# Designing a minibinder against a GntR-family regulator

The target is a GntR-family transcriptional regulator from Actinomycetes, possibly one domain of it: MDSSPAPELFHAPDHDSSTPVFTQLREQLLEAIAAGRARAGDRLPTVRALAERLGVAPNTVAKTFRLLEQEGVVETRRRLGTFVAATSDDPVAAAAERAAGEFVRYCAGLGLTPAETVELVSRAAERPR

The starting design is a 92-residue minibinder: SEYELDIYIEKMFYYFNKGEFEKALKAAKKAYKVTGNFEILLRKVLEDAGIFYYYYIQELEEEEEEEYEKYYKESVAMLIKMLKAAKEEVDQ

The two are predicted to dock like this:
Amino acid sequence: MDSSPAPELFHAPDHDSSTPVFTQLREQLLEAIAAGRARAGDRLPTVRALAERLGVAPNTVAKTFRLLEQEGVVETRRRLGTFVAATSDDPVAAAAERAAGEFVRYCAGLGLTPAETVELVSRAAERPR
Amino acid sequence: SEYELDIYIEKMFYYFNKGEFEKALKAAKKAYKVTGNFEILLRKVLEDAGIFYYYYIQELEEEEEEEYEKYYKESVAMLIKMLKAAKEEVDQ
């Protein structure tokens, strides 16, 4: 049985660089994708696990994930983590879908059902302001 | 520079999360000096803290999420106090 470890998507950043750590980590994932080491559907390490392994603040890792998600490179699935996104040729739609997902998850956290959430959005969209 | 501010904020969170509050305060003072505007600094730090909260709770069960929310609010209160102290010390 082959027990080789999975390819690493991230490595230790250069703390002496004039480039922030979150920018360095973003570039590392983009390079891994370009090189075929990371593919659509691959799960990223957890924020805490990656921060501990790299010796950086969890906030820095989370900021990296946020930047990557805003660019459509990754997507977040509640309770499952963050994943390399499927390729999309419509970045406006991808961004809108991501924002909608975040809102749906927020409303679920408040105890709203999916139907209640849809109704809330419908009312908000029809308000004059 | 914009990069300089981000680096000081990264260091501030690194030490803050480790409980090394004197080092966190030192980094916060440098971040304040670079921004020259407390409201901008506060907004940026709170945004980064909220970003962490959002991605961290994706890894939690619903019951764990509620407990963590209380901890998160206390941590934010501590961050605000530290940022205010940094401003006061620099302004003196």

The site has two main parts. Binder helix 1 lies against the target's Ser18 to Phe22 and Gly55 to Thr60. Binder helix 3 follows the target helix bearing Asn59, Ala62, Lys63 and Arg66, then reaches toward target Arg48 and, with helix 4, the loop holding target Arg78 and Arg79.

All structures and effects on binding here are computed, not measured, and reflect a structure prediction model's judgment of the interface. Each step makes several swaps in the binder and is compared with the running best, which changes only when a variant comes out ahead. Target residues are always identified as such.

## Step 1: Tyrosine in place of Phe52, leucine in place of Tyr55

This pair comes out behind the starting design in the prediction. On helix 3, Tyr52 keeps the contacts of phenylalanine. Leu55 touches target Val47 and Ala62 but gives up target Phe65, Arg66 and a hydrogen bond to Glu69, so losing the long ring and its hydroxyl is the likelier cost.

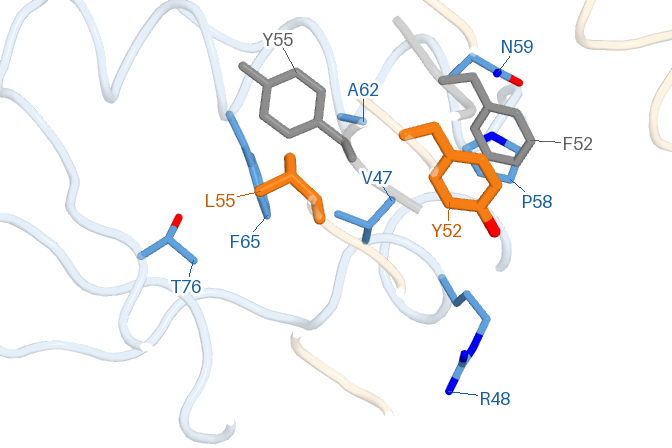
Tyr52 and Leu55 near target Val47, Asn59, Ala62 and Phe65, with old side chains gray, new ones orange and target residues blue. These views use one predicted model apiece and draw its polar contacts as dashes; the description keeps to bonds found in a majority of the models.

## Step 2: Arginine in place of Glu10, aspartate in place of Tyr14

Binding is predicted to be far weaker, and the binder cannot be placed reliably. On helix 1, Glu10 had hydrogen-bonded to the backbone of target Val21 and Phe22, while Tyr14 covered target Gly55 and Val56. A carboxylate suits backbone NH groups at the start of a helix, a role arginine presumably cannot fill.

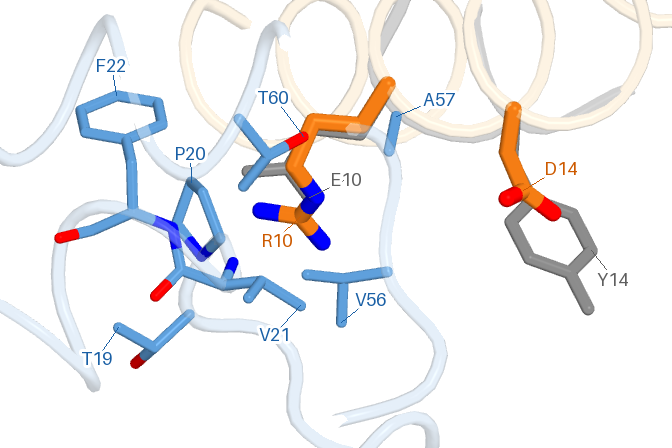
Arg10 and Asp14, laid onto the earlier pose, near target Val21, Phe22 and Val56.

## Step 3: Tryptophan in place of Phe52, lysine in place of Tyr56

These swaps are predicted to destabilize the complex greatly. Trp52, though larger, loses touch with target Val47. Tyr56 had hydrogen-bonded to target Arg48, whereas lysine sets a positive charge beside it, probably causing repulsion. Gln58 also loses its backbone hydrogen bond with target Arg79.

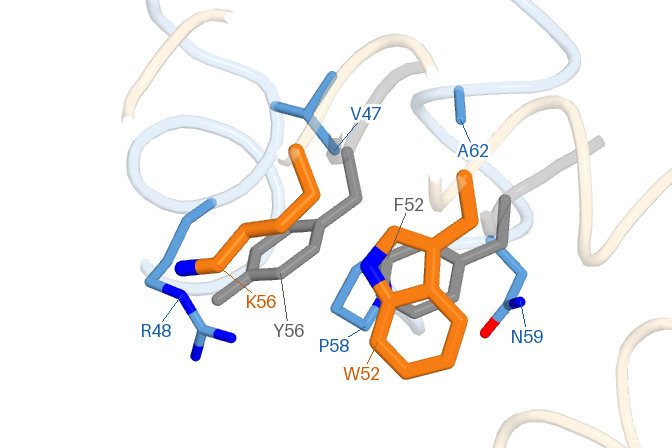
Trp52 and Lys56 with target Val47, Arg48, Pro58, Asn59 and Ala62.

## Step 4: Leucine in place of Glu10, lysine in place of Ile57

The variant falls far behind in the prediction, with no dependable binding geometry. Ile57 had only grazed target Arg78, so suspicion falls on Leu10, whose hydrocarbon side chain cannot accept hydrogen bonds from the target backbone.

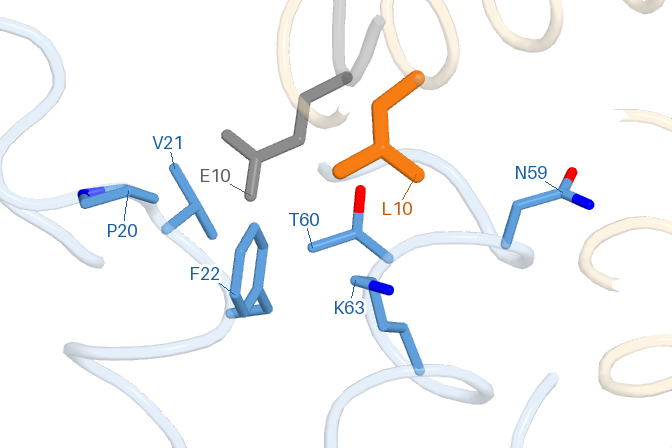
Leu10 with target Pro20, Val21, Phe22 and Thr60.

## Step 5: Arginine in place of Tyr14, glutamine in place of Glu59

Much weaker binding is predicted. Arg14 leaves target Gly55 and Val56 for His15. Glu59 had rested against target Thr46 and hydrogen-bonded to the backbone of target Val47, but neutral glutamine makes only glancing contacts. Either loss could explain the result.

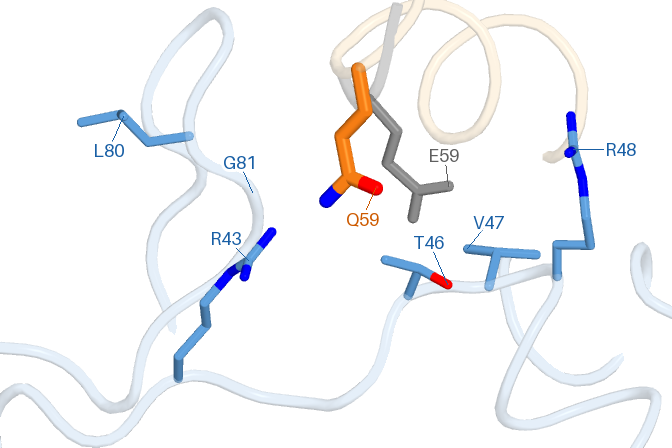
Gln59 among target Arg43, Thr46, Val47, Leu80 and Gly81.

## Step 6: Arginine in place of Glu10 and Lys44, leucine in place of Phe13, tyrosine in place of Phe52

The combination is predicted to impair binding severely. The modelled complex is too uncertain for its contacts to be read. Removing the Glu10 carboxylate is again a plausible cause, although the other swaps may contribute.

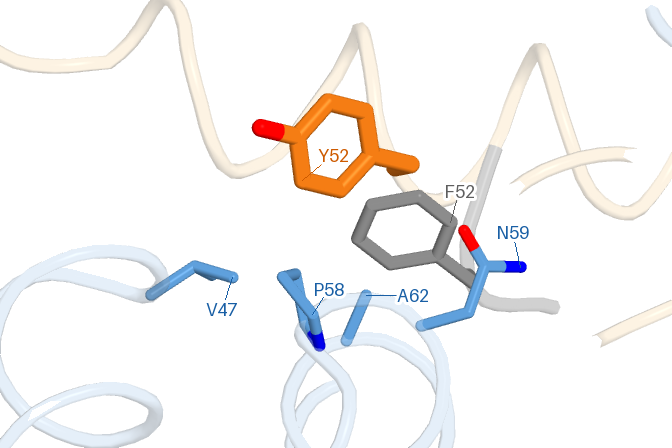
Tyr52 with target Val47, Pro58, Asn59 and Ala62.

## Step 7: Methionine in place of Glu10, glutamate in place of Ile57

This design comes out far behind in the prediction and finds no trustworthy position on the target. Methionine is flexible and close to glutamate in length, which suggests that filling the space at position 10 is not enough.

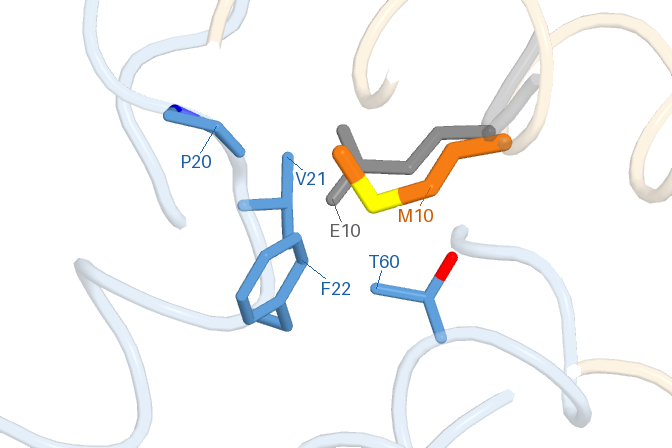
Met10, laid onto the earlier pose, beside target Pro20, Val21, Phe22 and Thr60.

## Step 8: Leucine in place of Phe13, glycine in place of Tyr14, tryptophan in place of Tyr56, aspartate in place of Glu62

The variant is predicted to bind far more weakly. Leu13 still meets target Asn59, and Asp62 forms a salt bridge with target Arg79. Trp56 spreads over target Val47, Arg48 and Pro58 but lacks tyrosine's hydrogen bond. Gly14 gives up the ring's contacts, and Asp6, Ile7 and Glu10 lose contacts with target Ser18 or Pro20, perhaps because glycine loosens helix 1.

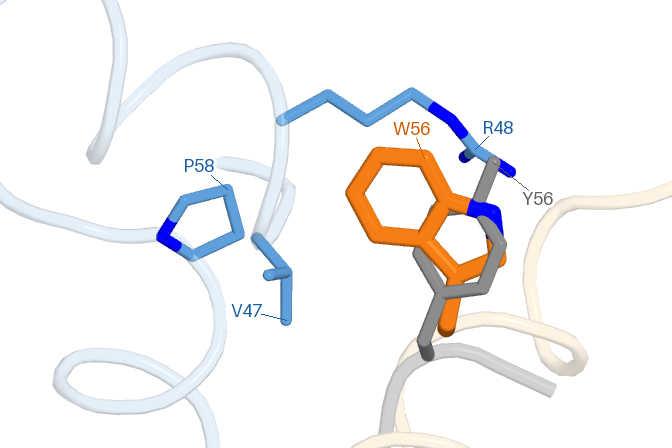
Trp56 against target Val47, Arg48 and Pro58.

## Step 9: Threonine in place of Glu47, leucine in place of Tyr56

This pair is predicted to improve binding, and the variant replaces the starting design as the running best. Leu56 stays against target Arg48 without the old hydrogen bond, and Tyr55 gains one to the backbone of target Arg66. Position 47, previously without a steady partner, just brushes target Gly109. Compact, uncharged leucine may let helix 3 settle better, but neither swap is tested alone.

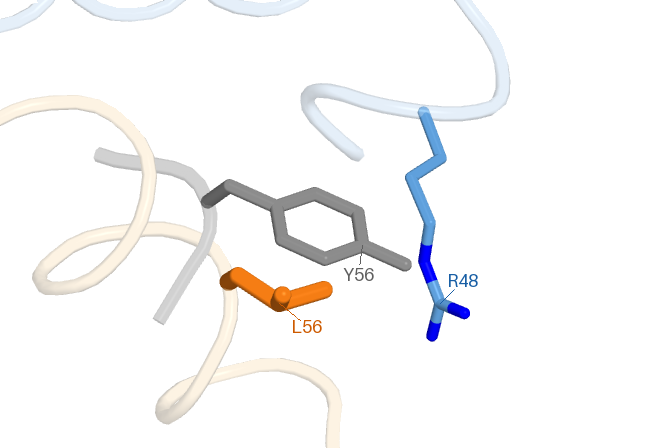
Leu56 beside target Arg48.

## Step 10: Leucine in place of Phe13, arginine in place of Lys44, alanine in place of Tyr54, aspartate in place of Glu62

The prediction puts this variant far behind the running best. Leu13 still touches target Asn59, Arg44 keeps a positive charge near target Lys63, Ala54 sheds only faint contacts, and Asp62 pairs with target Arg79. These modest changes do not explain so large a drop.

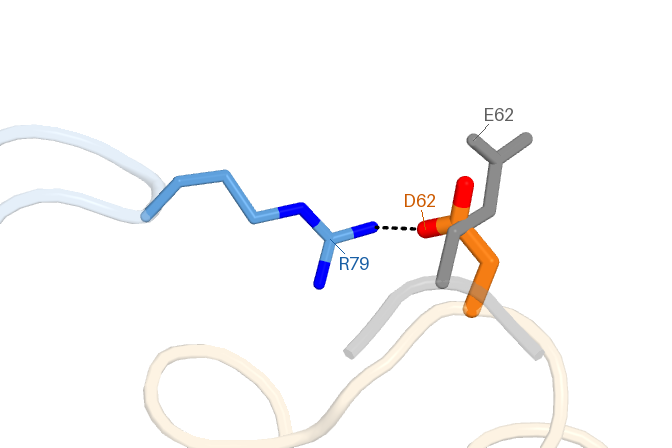
Asp62 beside target Arg79.

## Step 11: Glutamine in place of Tyr54, tryptophan in place of Glu65

Together these swaps are predicted to stabilize the complex, and both are carried forward. Where Tyr54 had only skimmed the target, Gln54 rests against target Val104. On helix 4, Trp65 trades salt bridges with target Arg78 and Arg79 for close contact with the latter, plausibly because aromatic rings pair well with arginine. Gln58 shifts from target Thr76 to Arg78.

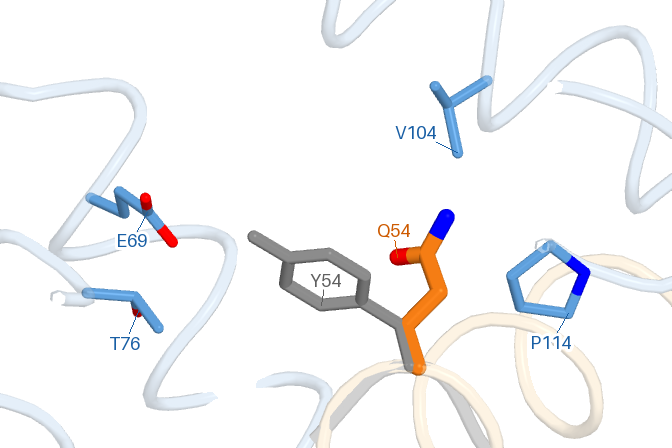
Gln54 with target Glu69, Thr76, Val104 and Pro114.

## Step 12: Aspartate in place of Tyr3, asparagine in place of Asp6 and Gln58, alanine in place of Phe52

Tighter binding is predicted, so all four swaps join the running best. Asp3 keeps contact with target Pro20, Asn6 turns a salt bridge with target Lys63 into a hydrogen bond, and Asn58 preserves glutamine's contacts. Of phenylalanine's broad footprint, Ala52 retains only target Asn59, but Tyr55 now reaches target Thr76 and Leu56 reaches target Val47. A small residue at 52 may give its neighbors room.

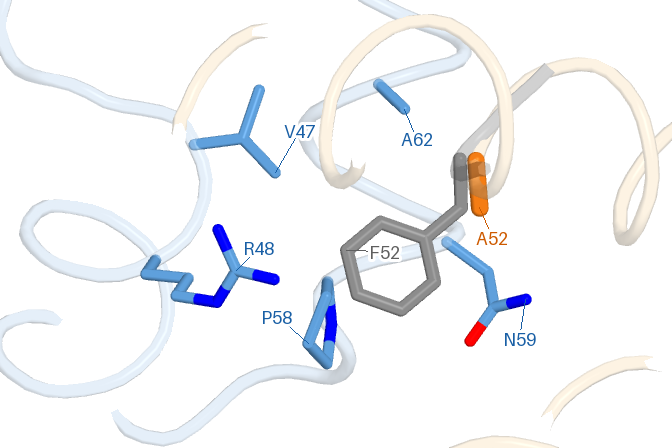
Ala52 facing target Val47, Arg48, Pro58, Asn59 and Ala62.

## Step 13: Aspartate in place of Ile7, glutamate in place of Ala52

The two acids are predicted to impair binding sharply. Ile7 had covered target Ser18, Thr19 and Pro20, whereas aspartate finds no lasting partner. Glu52 gains a hydrogen bond to target Asn59, but Asn6, Glu10 and Tyr14 each lose a contact, suggesting that helix 1 sits less snugly.

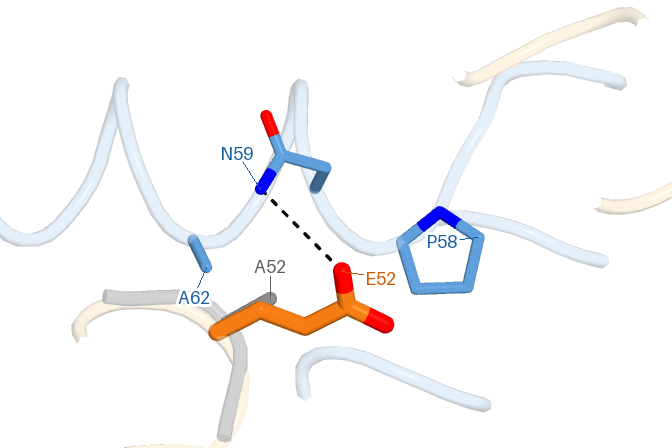
Glu52 near target Pro58, Asn59 and Ala62.

## Step 14: Threonine in place of Asn17, tyrosine in place of Leu56

This variant is predicted to bind more weakly. Thr17 loses asparagine's hydrogen bond to target Asn59, probably for lack of reach. Tyr56 touches only target Arg48, where leucine also met target Val47 and Pro58. The hydrogen bond from Gln54 to target Arg66 disappears too.

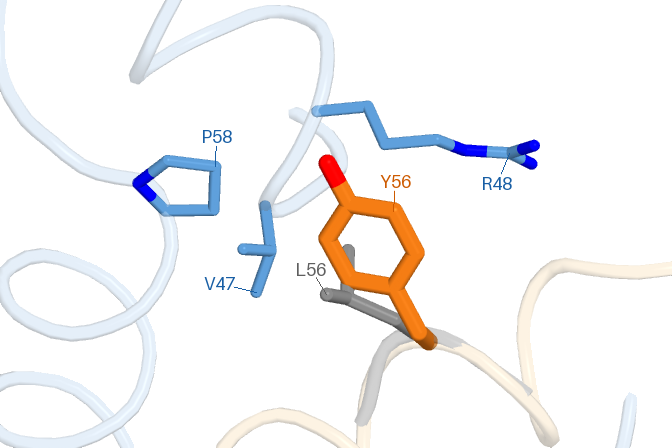
Tyr56 with target Val47, Arg48 and Pro58.

## Step 15: Glutamate in place of Lys44, aspartate in place of Glu62

Predicted binding is essentially unchanged, and neither swap is kept. Glu44 removes a positive charge near target Lys63 without forming a steady contact, and Asp62 gains a salt bridge with target Arg79. Such charge pairings may be worth little where water competes for them.

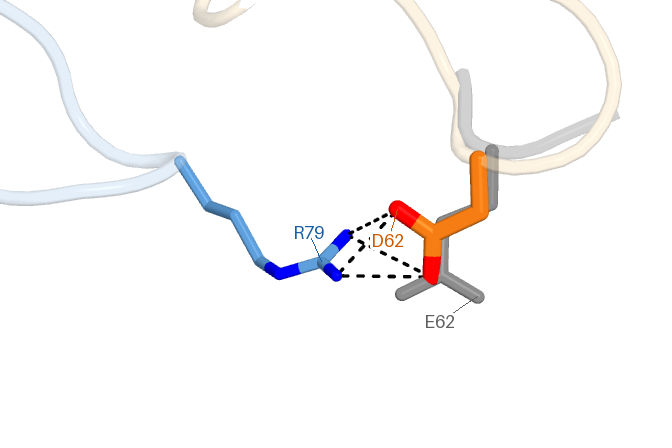
Asp62 with target Arg79.

## Step 16: Lysine in place of Glu10, glutamate in place of Asp48

A large loss of binding is predicted, and the binder's placement becomes uncertain. Asp48 had formed a salt bridge with target Lys63, and glutamate at least preserves its charge. Reversing the charge at position 10 is the likelier cause.

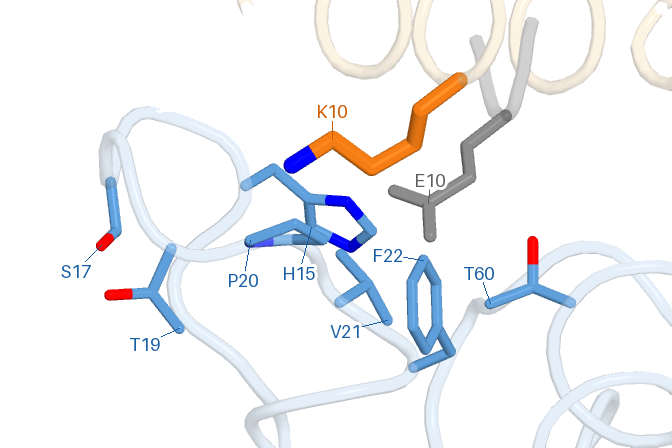
Lys10 with target Pro20, Val21, Phe22 and Thr60.

## Step 17: Tyrosine in place of Gln54, glutamate in place of Trp65

This reversal of step 11 comes out about level in the prediction, so the running best stands. Tyr54 loses the hydrogen bond to target Arg66, while Glu65 recovers salt bridges with target Arg78 and Arg79. The effects may cancel, or the earlier gain may depend on the surrounding sequence.

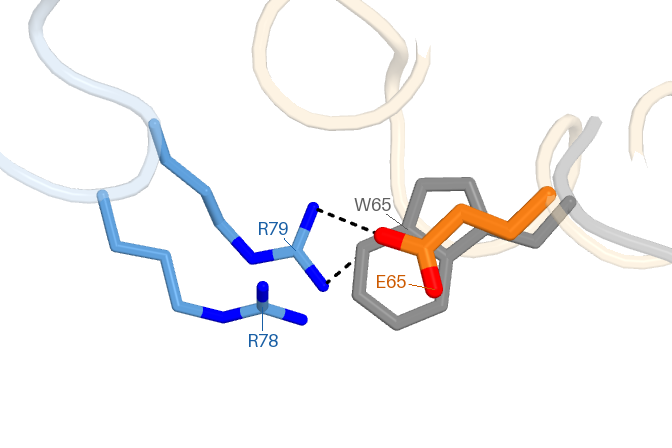
Glu65 beside target Arg78 and Arg79.

## Step 18: Valine in place of Asp3, glutamate in place of Leu60

The pair is predicted to destabilize the complex. Val3 still meets target Pro20, and Glu60, in the loop after helix 3, adds a salt bridge to its contact with target Arg48. However, Ile7 loses target Thr19 and Tyr55 loses target Thr76, which may outweigh the new pairing.

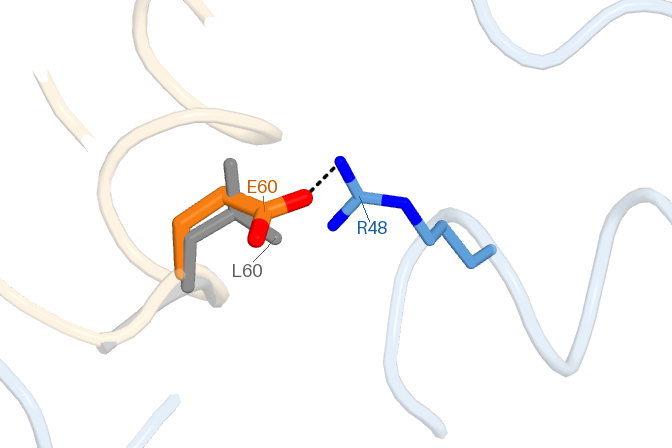
Glu60 beside target Arg48.

## The resulting design and what the target wants

The best design overall is that of step 12: SEDELNIYIEKMFYYFNKGEFEKALKAAKKAYKVTGNFEILLRKVLTDAGIAYQYLINELEEEEWEEYEKYYKESVAMLIKMLKAAKEEVDQ

It carries Asp3, Asn6, Thr47, Ala52, Gln54, Leu56, Asn58 and Trp65. It comes out far ahead of the start in the prediction, with a confidently modelled interface.

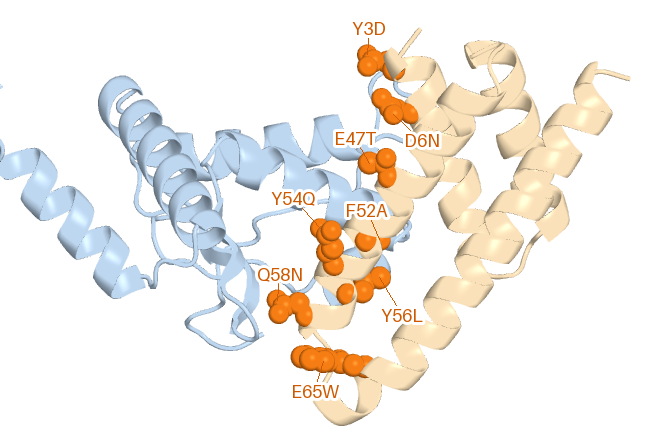
The whole final complex, with the target pale blue, the binder pale orange and the side chains that differ from the start as orange spheres.

The predictions most consistently favor glutamate at binder position 10, hydrogen-bonded to the backbone of target Val21 and Phe22. Every variant with arginine, lysine, leucine or methionine there loses a reliable placement, though each also carries other swaps. Around it, they favor nonpolar Ile7, aromatic Phe13 and Tyr14, and Asn17 bonded to target Asn59.

On helix 3, the favored design uses acidic Asp48 against target Lys63, the ring and hydroxyl of Tyr55 against target Phe65, Arg66 and Glu69, compact Leu56 beside target Arg48, and Glu59 at the backbone of target Val47 and Arg48. Alanine suffices at 52, and positions 54 and 65 allow alternatives.

With the caution that no swap is tested alone, the predictions argue against replacing Glu10, removing the rings at 14 or 55, neutralizing Glu59, or putting aspartate at 7 or lysine at 56. Extra salt bridges at the edge of the site bring no evident predicted gain.